Engineer: The surface our minibinder covers is a stretch of helix and a neighbouring strand on GspJ, a minor pseudopilin of the gammaproteobacterial type II secretion system.

The target sequence is: KLNLMQQTMSFLTHDLTQMMPRPVRGEQGQREPALLAGAGVLASESEGMRFVRGGVVNPLMRLPRSNLLTVGYRIHDGYLERLSWPLTDAAGSVKPTTQKLIPADSLRLQFYDGTRWQESWSSVQAIPVAVRMTLHSPQWGEIERIWLLRGPQLSCSPHHQNAEWHWSWC

The starting binder, our first working design, is: MSIEQVAKRFFDEMGAYSIEKISDDLWQLFFQHEGKDLYLFVQKNKESTPEKPIYDIRIVDKNTGELVIEFRLRPPPAPQ

A model of the two together, with the target as the first chain:
């Protein structure tokens, strides 16, 4: 009953706007950047990304890290797929929860560093100011959106300034 | 795809209750999601051409006017 397009945009918005500048440990103990993105990430058939987000509520148990989640996005078998992992001491052996989102055959990511858009993200601990995602869906064509991850303390709601309407970053 | 074709596709995919042509460049849909009343607008972008159509999609909370989701769509050609 839930519309896939709305579900997809809701997941992306909640995940991306809560991205944390938190490097992680890989399965082999190696240090990985806070935002890992690029061609083949998460075995994507296109580009992919993986990062840690906050703001997750765990109603069963409240632990010091219960509000954290590792999430990933990739193209897999003709769909945009969301992956999620709980941050637990059993890392490395935990299989992610996967969710099939809208049909899509390509995913392109660009990152705003505060000055210019880049095709890759090389910082270990920093996260971008904004992410631009471009999806190609056979059903919908090209879908493009920008999310603000960090920057000025602005709301996502429109506001009135100097007799003009303005949209805050969201 | 034309603006009408895009709007009708969203009507079906969102399970919308109503669909209305506001102008040649703007269509409005109404639907509910998680107990909220929402509008979906399909707006033809000023740079849109018949050969390369571009639509701005906006979902707005009906009661507050708050923008919930916004993205740009370059739809595929219509099937003939």
């Amino acid at each position: 009953k839930l519309n896939l397009m709305q579900q997809t945009m809701s997941f992306l918005t909640h995940d991306l706007t809560q991205m944390m500048p938190r490097p992680v440990r890989g399965e082999q103990g190696q240090r990985e950047p806070a935002l890992l993105a690029g061609a083949g990430v998460l075995a994507s058939e296109s580009e992919g990304m993986r990062f840690v987000r906050g703001g997750v509520v765990n109603p069963l148990m409240r632990l010091p890290r219960s509000n954290l989640l590792t999430v990933g996005y990739r193209i897999h078998d003709g769909y945009l797929e969301r992956l999620s992992w709980p941050l637990t001491d059993a890392a490395g052996s935990v299989k992610p929860t996967t969710q099939k989102l809208i049909p899509a055959d390509s995913l392109r990511l660009q990152f705003y560093d505060g000055t210019r858009w880049q095709e890759s993200w090389s910082s270990v601990q920093a996260i971008p100011v904004a992410v631009r995602m471009t999806l190609h869906s056979p059903q919908w064509g090209e879908i493009e959106r920008i999310w603000l991850l960090r920057g000025p303390q602005l709301s996502c709601s429109p506001h009135h300034q100097n007799a003009e309407w303005h949209w805050s970053w969201c | 795809m034309s603006i009408e074709q895009v709007a009708k596709r969203f009507f079906d995919e969102m399970g919308a209750y109503s669909i209305e042509k506001i102008s040649d460049d703007l269509w409005q849909l109404f639907f509910q999601h998680e107990g909220k009343d929402l509008y979906l607008f399909v707006q033809k972008n000023k740079e849109s051409t018949p050969e390369k159509p571009i639509y701005d999609i906006r979902i707005v909370d009906k009661n507050t006017g708050e923008l919930v989701i916004e993205f740009r769509l370059r739809p595929p050609p219509a099937p003939q």

Analyst: Every structure and outcome we discuss is a computed prediction, with no binding measurements behind it.

Engineer: The first mutant changes binder Glu70 to Trp and Arg72 to His. The originals make backbone hydrogen bonds with target Arg145 and Glu144, respectively. What happens?

Analyst: Predicted binding is greatly reduced. The binder has no reliable placement, so there are no new contacts to explain the loss.

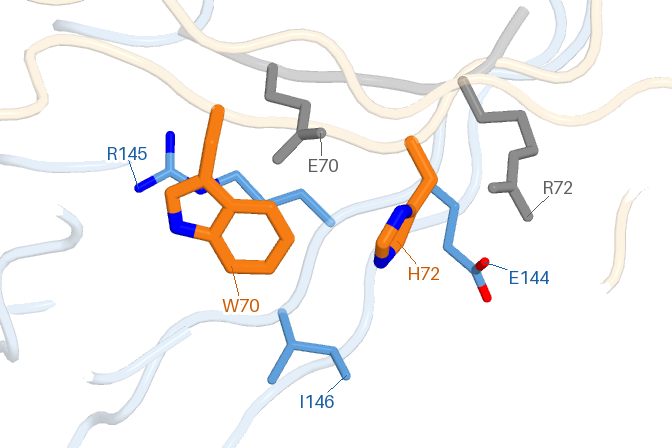
Binder Glu70 to Trp and Arg72 to His near target Glu144 and Arg145, with old side chains gray, new ones orange and target residues blue. Dashes in these pictures mark polar contacts in a single prediction; some don't hold up in repeat predictions, and the text doesn't count them.

Engineer: What about binder Leu73 to Ser with Arg74 to Lys? Leu73 rests against target Trp140, while Arg74 forms salt bridges with target Glu142 and Glu144.

Analyst: The pair is predicted to weaken binding sharply, leaving the pose uncertain. Serine may be too small and polar to cover the tryptophan, and lysine may span the two glutamates less well.

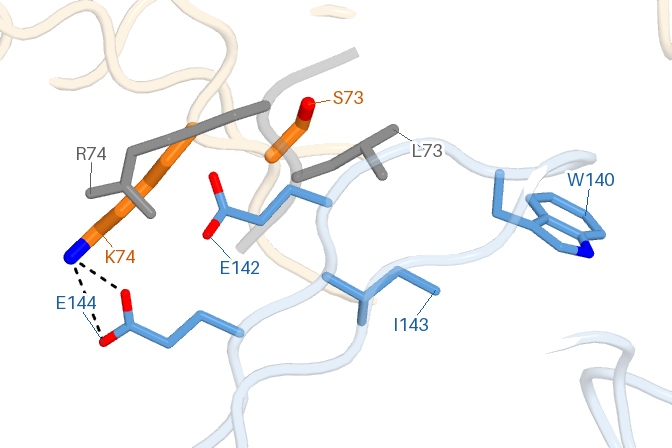
Binder Leu73 to Ser and Arg74 to Lys beside target Trp140, Glu142 and Glu144.

Engineer: Next are binder Glu70 to Asn, Arg74 to Phe and Pro75 to His. That loop proline only grazes target Trp140 and Gly141.

Analyst: Predicted binding is reduced. The binder shifts, keeping the backbone bonds at 70 and 74, while His75 finds no lasting contact. Phe74 lies against both target glutamates without balancing their charge, a plausible cost.

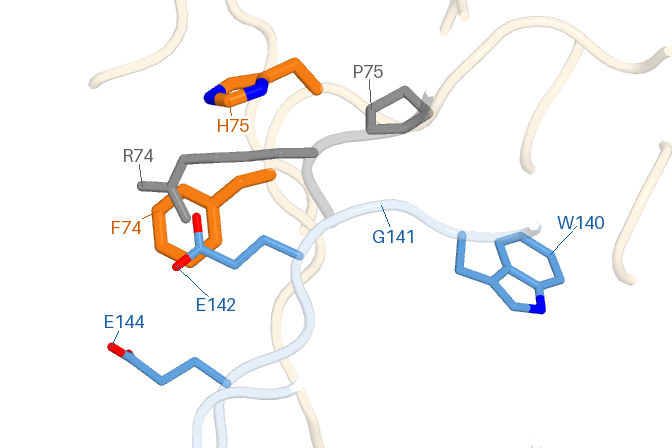
Binder Arg74 to Phe and Pro75 to His with target Trp140, Gly141, Glu142 and Glu144.

Engineer: And binder Glu13 to Tyr with Arg72 to Asn? From the binder's helix, Glu13 hydrogen-bonds to target Asn3 and Gln139 and touches Trp140.

Analyst: This mutant is predicted to weaken binding. Its placement is unreliable, so disruption of the bond to target Gln139 is only a possibility.

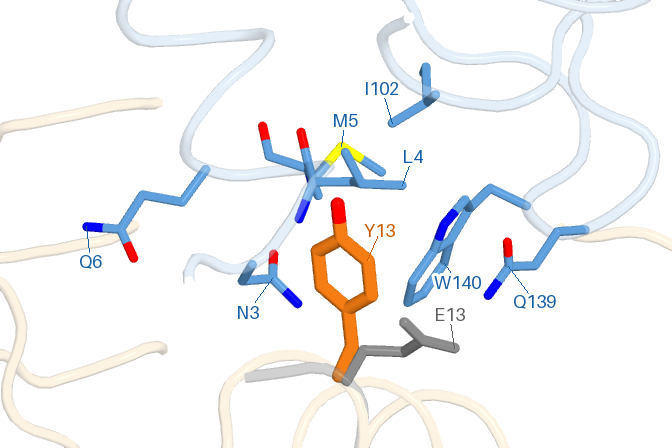
Binder Glu13 to Tyr, overlaid on the working design's pose, near target Asn3, Gln139 and Trp140.

Engineer: Suppose binder Arg72 to His comes with Leu67 to Met. Leu67 sits in a loop, brushing target Cys156 and Pro158.

Analyst: Predicted binding is reduced, with no dependable pose to show why. Both mutants carrying His72 lose ground, though neither isolates it.

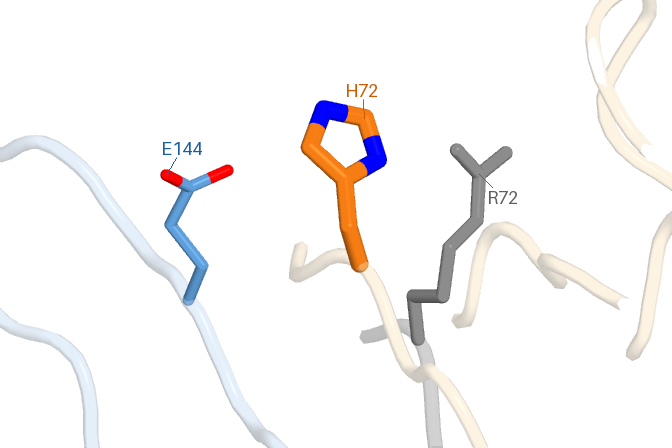
Binder Arg72 to His beside target Glu144.

Engineer: How about binder Phe10 to Val and Glu70 to Met? Phe10 leans from the helix onto target Trp140, and Glu70 has its backbone bond to target Arg145.

Analyst: Together they are predicted to weaken binding greatly. The arrangement is unclear, but valine may be too short to reach the tryptophan.

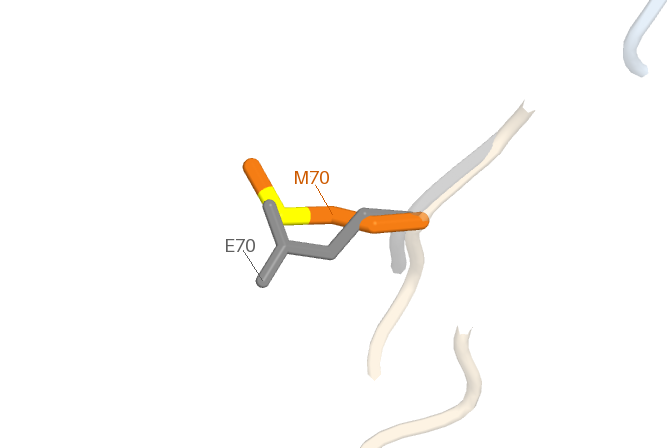
Binder Glu70 to Met, overlaid on the working design's pose.

Engineer: Now binder Arg9 to Met and Gly15 to Asn. Arg9 hydrogen-bonds to the backbone of target Gln139 and lies against Trp140, while Gly15 has no consistent contact.

Analyst: Predicted binding is reduced, and the pose is doubtful. Methionine's side chain cannot donate that hydrogen bond, and replacing glycine could also strain the binder's loop.

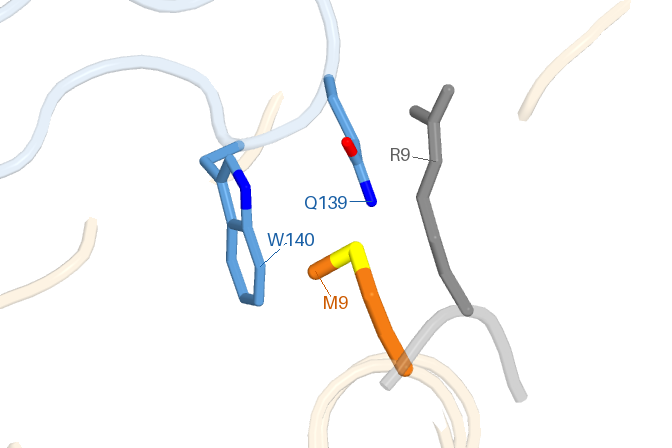
Binder Arg9 to Met near target Gln139 and Trp140.

Engineer: What if binder Phe10 to Val is paired with Phe71 to Asp? Phe71 nestles against target Met5, Met9, Ile143 and Arg145.

Analyst: Predicted binding is sharply reduced. No trustworthy pose emerges, but burying a charge in that largely hydrophobic patch is probably costly, on top of any loss from Val10.

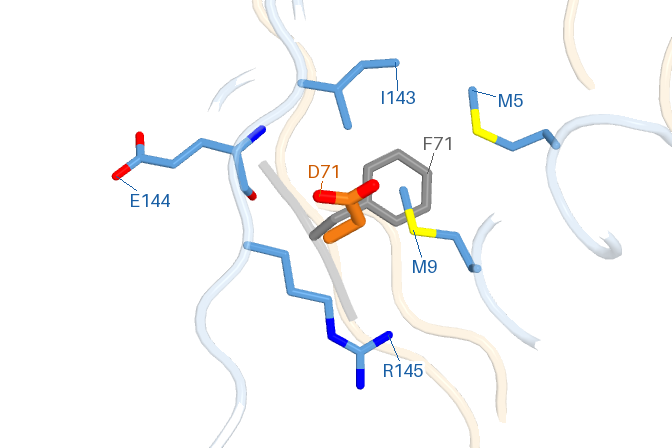
Binder Phe71 to Asp, overlaid on the working design's pose, among target Met5, Met9 and Ile143.

Engineer: Take binder Met14 to Ile and Ile69 to Val. Met14 touches target Asn3 and Gln6, and Ile69 touches target Gln6 and Met9.

Analyst: These are predicted to weaken binding, without a clear placement. Both replacements stay hydrophobic but have less reach, which may loosen the fit against the target helix.

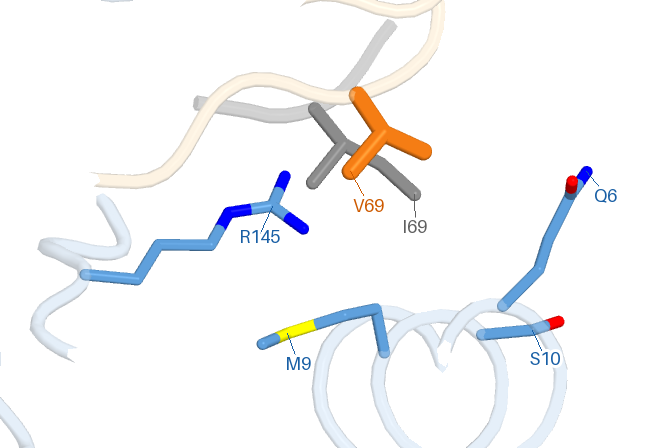
Binder Ile69 to Val near target Gln6 and Met9.

Engineer: What of binder Glu70 to Leu, Phe71 to His and Leu73 to Phe? The originals meet the target at Arg145, the methionine patch and Trp140, respectively.

Analyst: Predicted binding is greatly reduced, so the starting binder remains the working design. With the pose unresolved, I can only suggest that histidine is too polar for the patch or that Phe73 crowds the tryptophan.

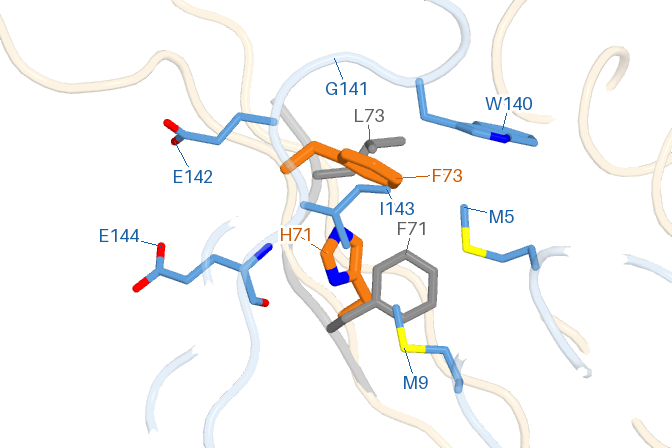
Binder Phe71 to His and Leu73 to Phe, overlaid on the working design's pose, near target Met5, Met9 and Trp140.

Engineer: Next are binder Met14 to Phe, His33 to Tyr and Glu47 to Asp. Met14 meets target Asn3 and Gln6, His33 meets target Leu2 and Gln6, and Glu47 has no regular target partner.

Analyst: Predicted binding is improved, and this becomes the working design. The binder shifts, and Phe14 adds target Met5 and Trp140 to that position's contacts. Tyr33 touches target Gln6, while Asp47 stays unengaged. The Phe14 ring may help by bridging the target's helix and strand, though it isn't tested alone.

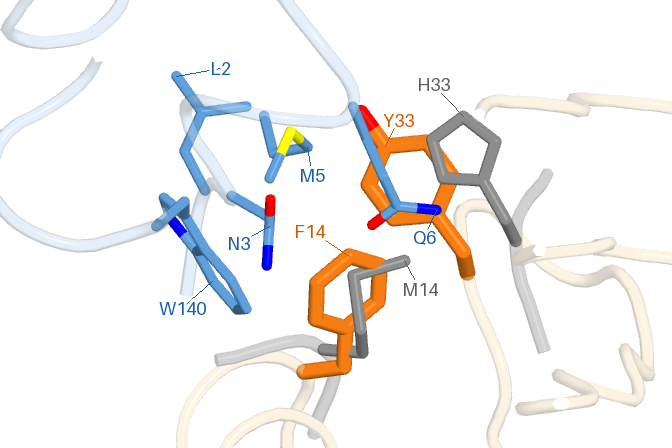
Binder Met14 to Phe and His33 to Tyr with target Asn3, Met5, Gln6 and Trp140.

Engineer: From there, consider binder Arg9 to Asn, Phe14 to Met and Arg58 to Thr. Arg9 still bonds to target Gln139, Phe14 makes that bridge, and Arg58 has no persistent contact.

Analyst: That combination is predicted to weaken binding greatly. In a shifted pose, Asn9 loses the bond, Met14 reaches only target Asn3, and Thr58 picks up target Trp167. The losses along the binder's helix probably outweigh that gain.

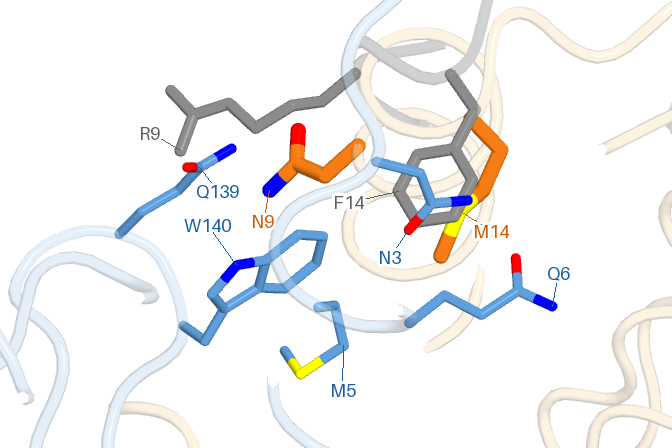
Binder Arg9 to Asn and Phe14 to Met near target Asn3, Gln139 and Trp140.

Engineer: And binder Phe31 to Gln with Arg74 to His? Phe31 rests on target Gln6, and Arg74 holds its salt bridges.

Analyst: Predicted binding is reduced, so neither is kept. Gln31 hydrogen-bonds to target Gln6 and His74 to target Glu144, but the salt bridges disappear. A mostly neutral histidine seems a poor substitute beside two acids.

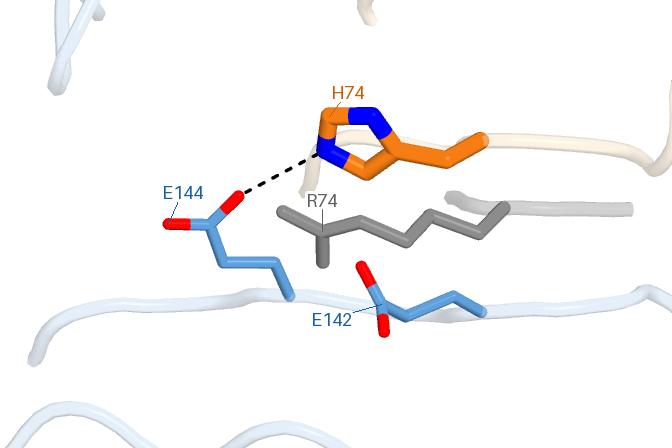
Binder Arg74 to His beside target Glu142 and Glu144.

Engineer: What about binder Leu38 to Gln and Arg72 to Ile? Leu38 skims target Gln6. Arg72 pairs backbones with target Glu144 and, in this design, touches Trp165.

Analyst: Predicted binding is greatly improved, and both join the working design. The pose adjusts, with Gln38 hydrogen-bonding to target Gln6 and binder Ile59 settling against it too. Ile72 keeps the backbone bond and adds packing against target Glu144. Isoleucine favors strands more than arginine, histidine or asparagine does, so it may steady the pairing, but the new hydrogen bond could matter as much.

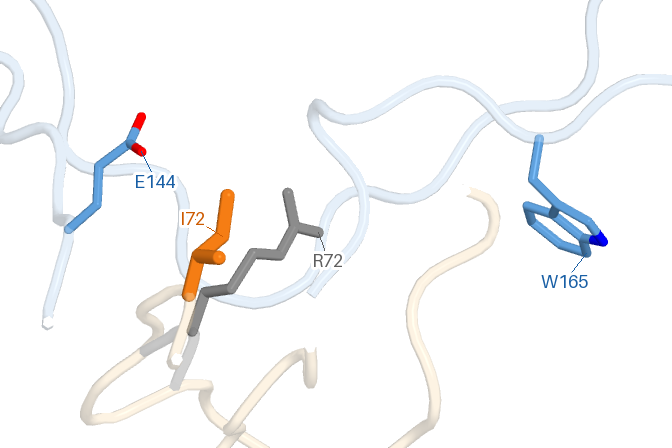
Binder Arg72 to Ile with target Glu144 and Trp165.

Engineer: How do binder Val68 to Leu and Glu70 to Pro fare? Val68 lightly touches target Arg145, and Glu70 bonds to it through the backbone.

Analyst: They are predicted to strengthen binding, and both are kept. Their contacts stay the same and don't explain the gain. Proline may stiffen the backbone in a suitable shape while its carbonyl still accepts the bond.

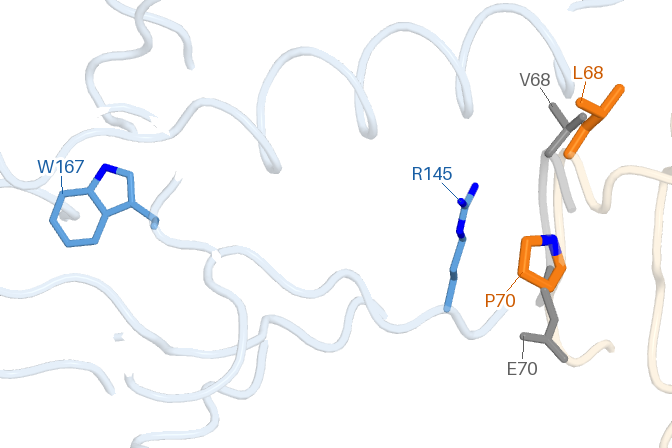
Binder Val68 to Leu and Glu70 to Pro near target Arg145 and Trp167.

Engineer: Which design is best overall?

Analyst: The current working design, with a confidently modelled interface and predicted binding greatly improved over the start. It carries Phe14, Tyr33, Gln38, Asp47, Leu68, Pro70 and Ile72.

Its sequence is: MSIEQVAKRFFDEFGAYSIEKISDDLWQLFFQYEGKDQYLFVQKNKDSTPEKPIYDIRIVDKNTGELLIPFILRPPPAPQ

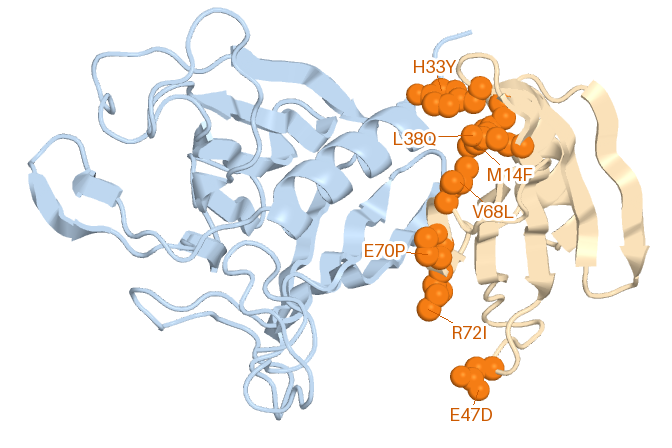
The whole final complex, with the target pale blue, the binder pale orange and side chains that differ from the start as orange spheres.

Engineer: So what does this target want from a binder?

Analyst: The predictions favor a binder strand whose backbone at 70, 72 and 74 bonds to target Arg145, Glu144 and Glu142. Proline suits 70, isoleucine suits 72, and arginine at 74 complements both glutamates. Between them, hydrophobic Phe71 covers target Met5, Met9 and Ile143, while Leu73 meets target Trp140.

Binder Arg9, Phe10, Glu13 and an aromatic Phe14 also surround that tryptophan, with the two charged residues hydrogen-bonding to target Gln139. Around target Gln6, the favored arrangement is a polar partner, binder Gln38, amid packing from Phe14, Phe31, Tyr33, Ile59 and Ile69.

Since the mutations come in groups, each preference is an inference. Still, the predictions argue against polar residues at binder 71 or 73, smaller side chains at 10, 14 or 69, and giving up the arginines at 9 and 74.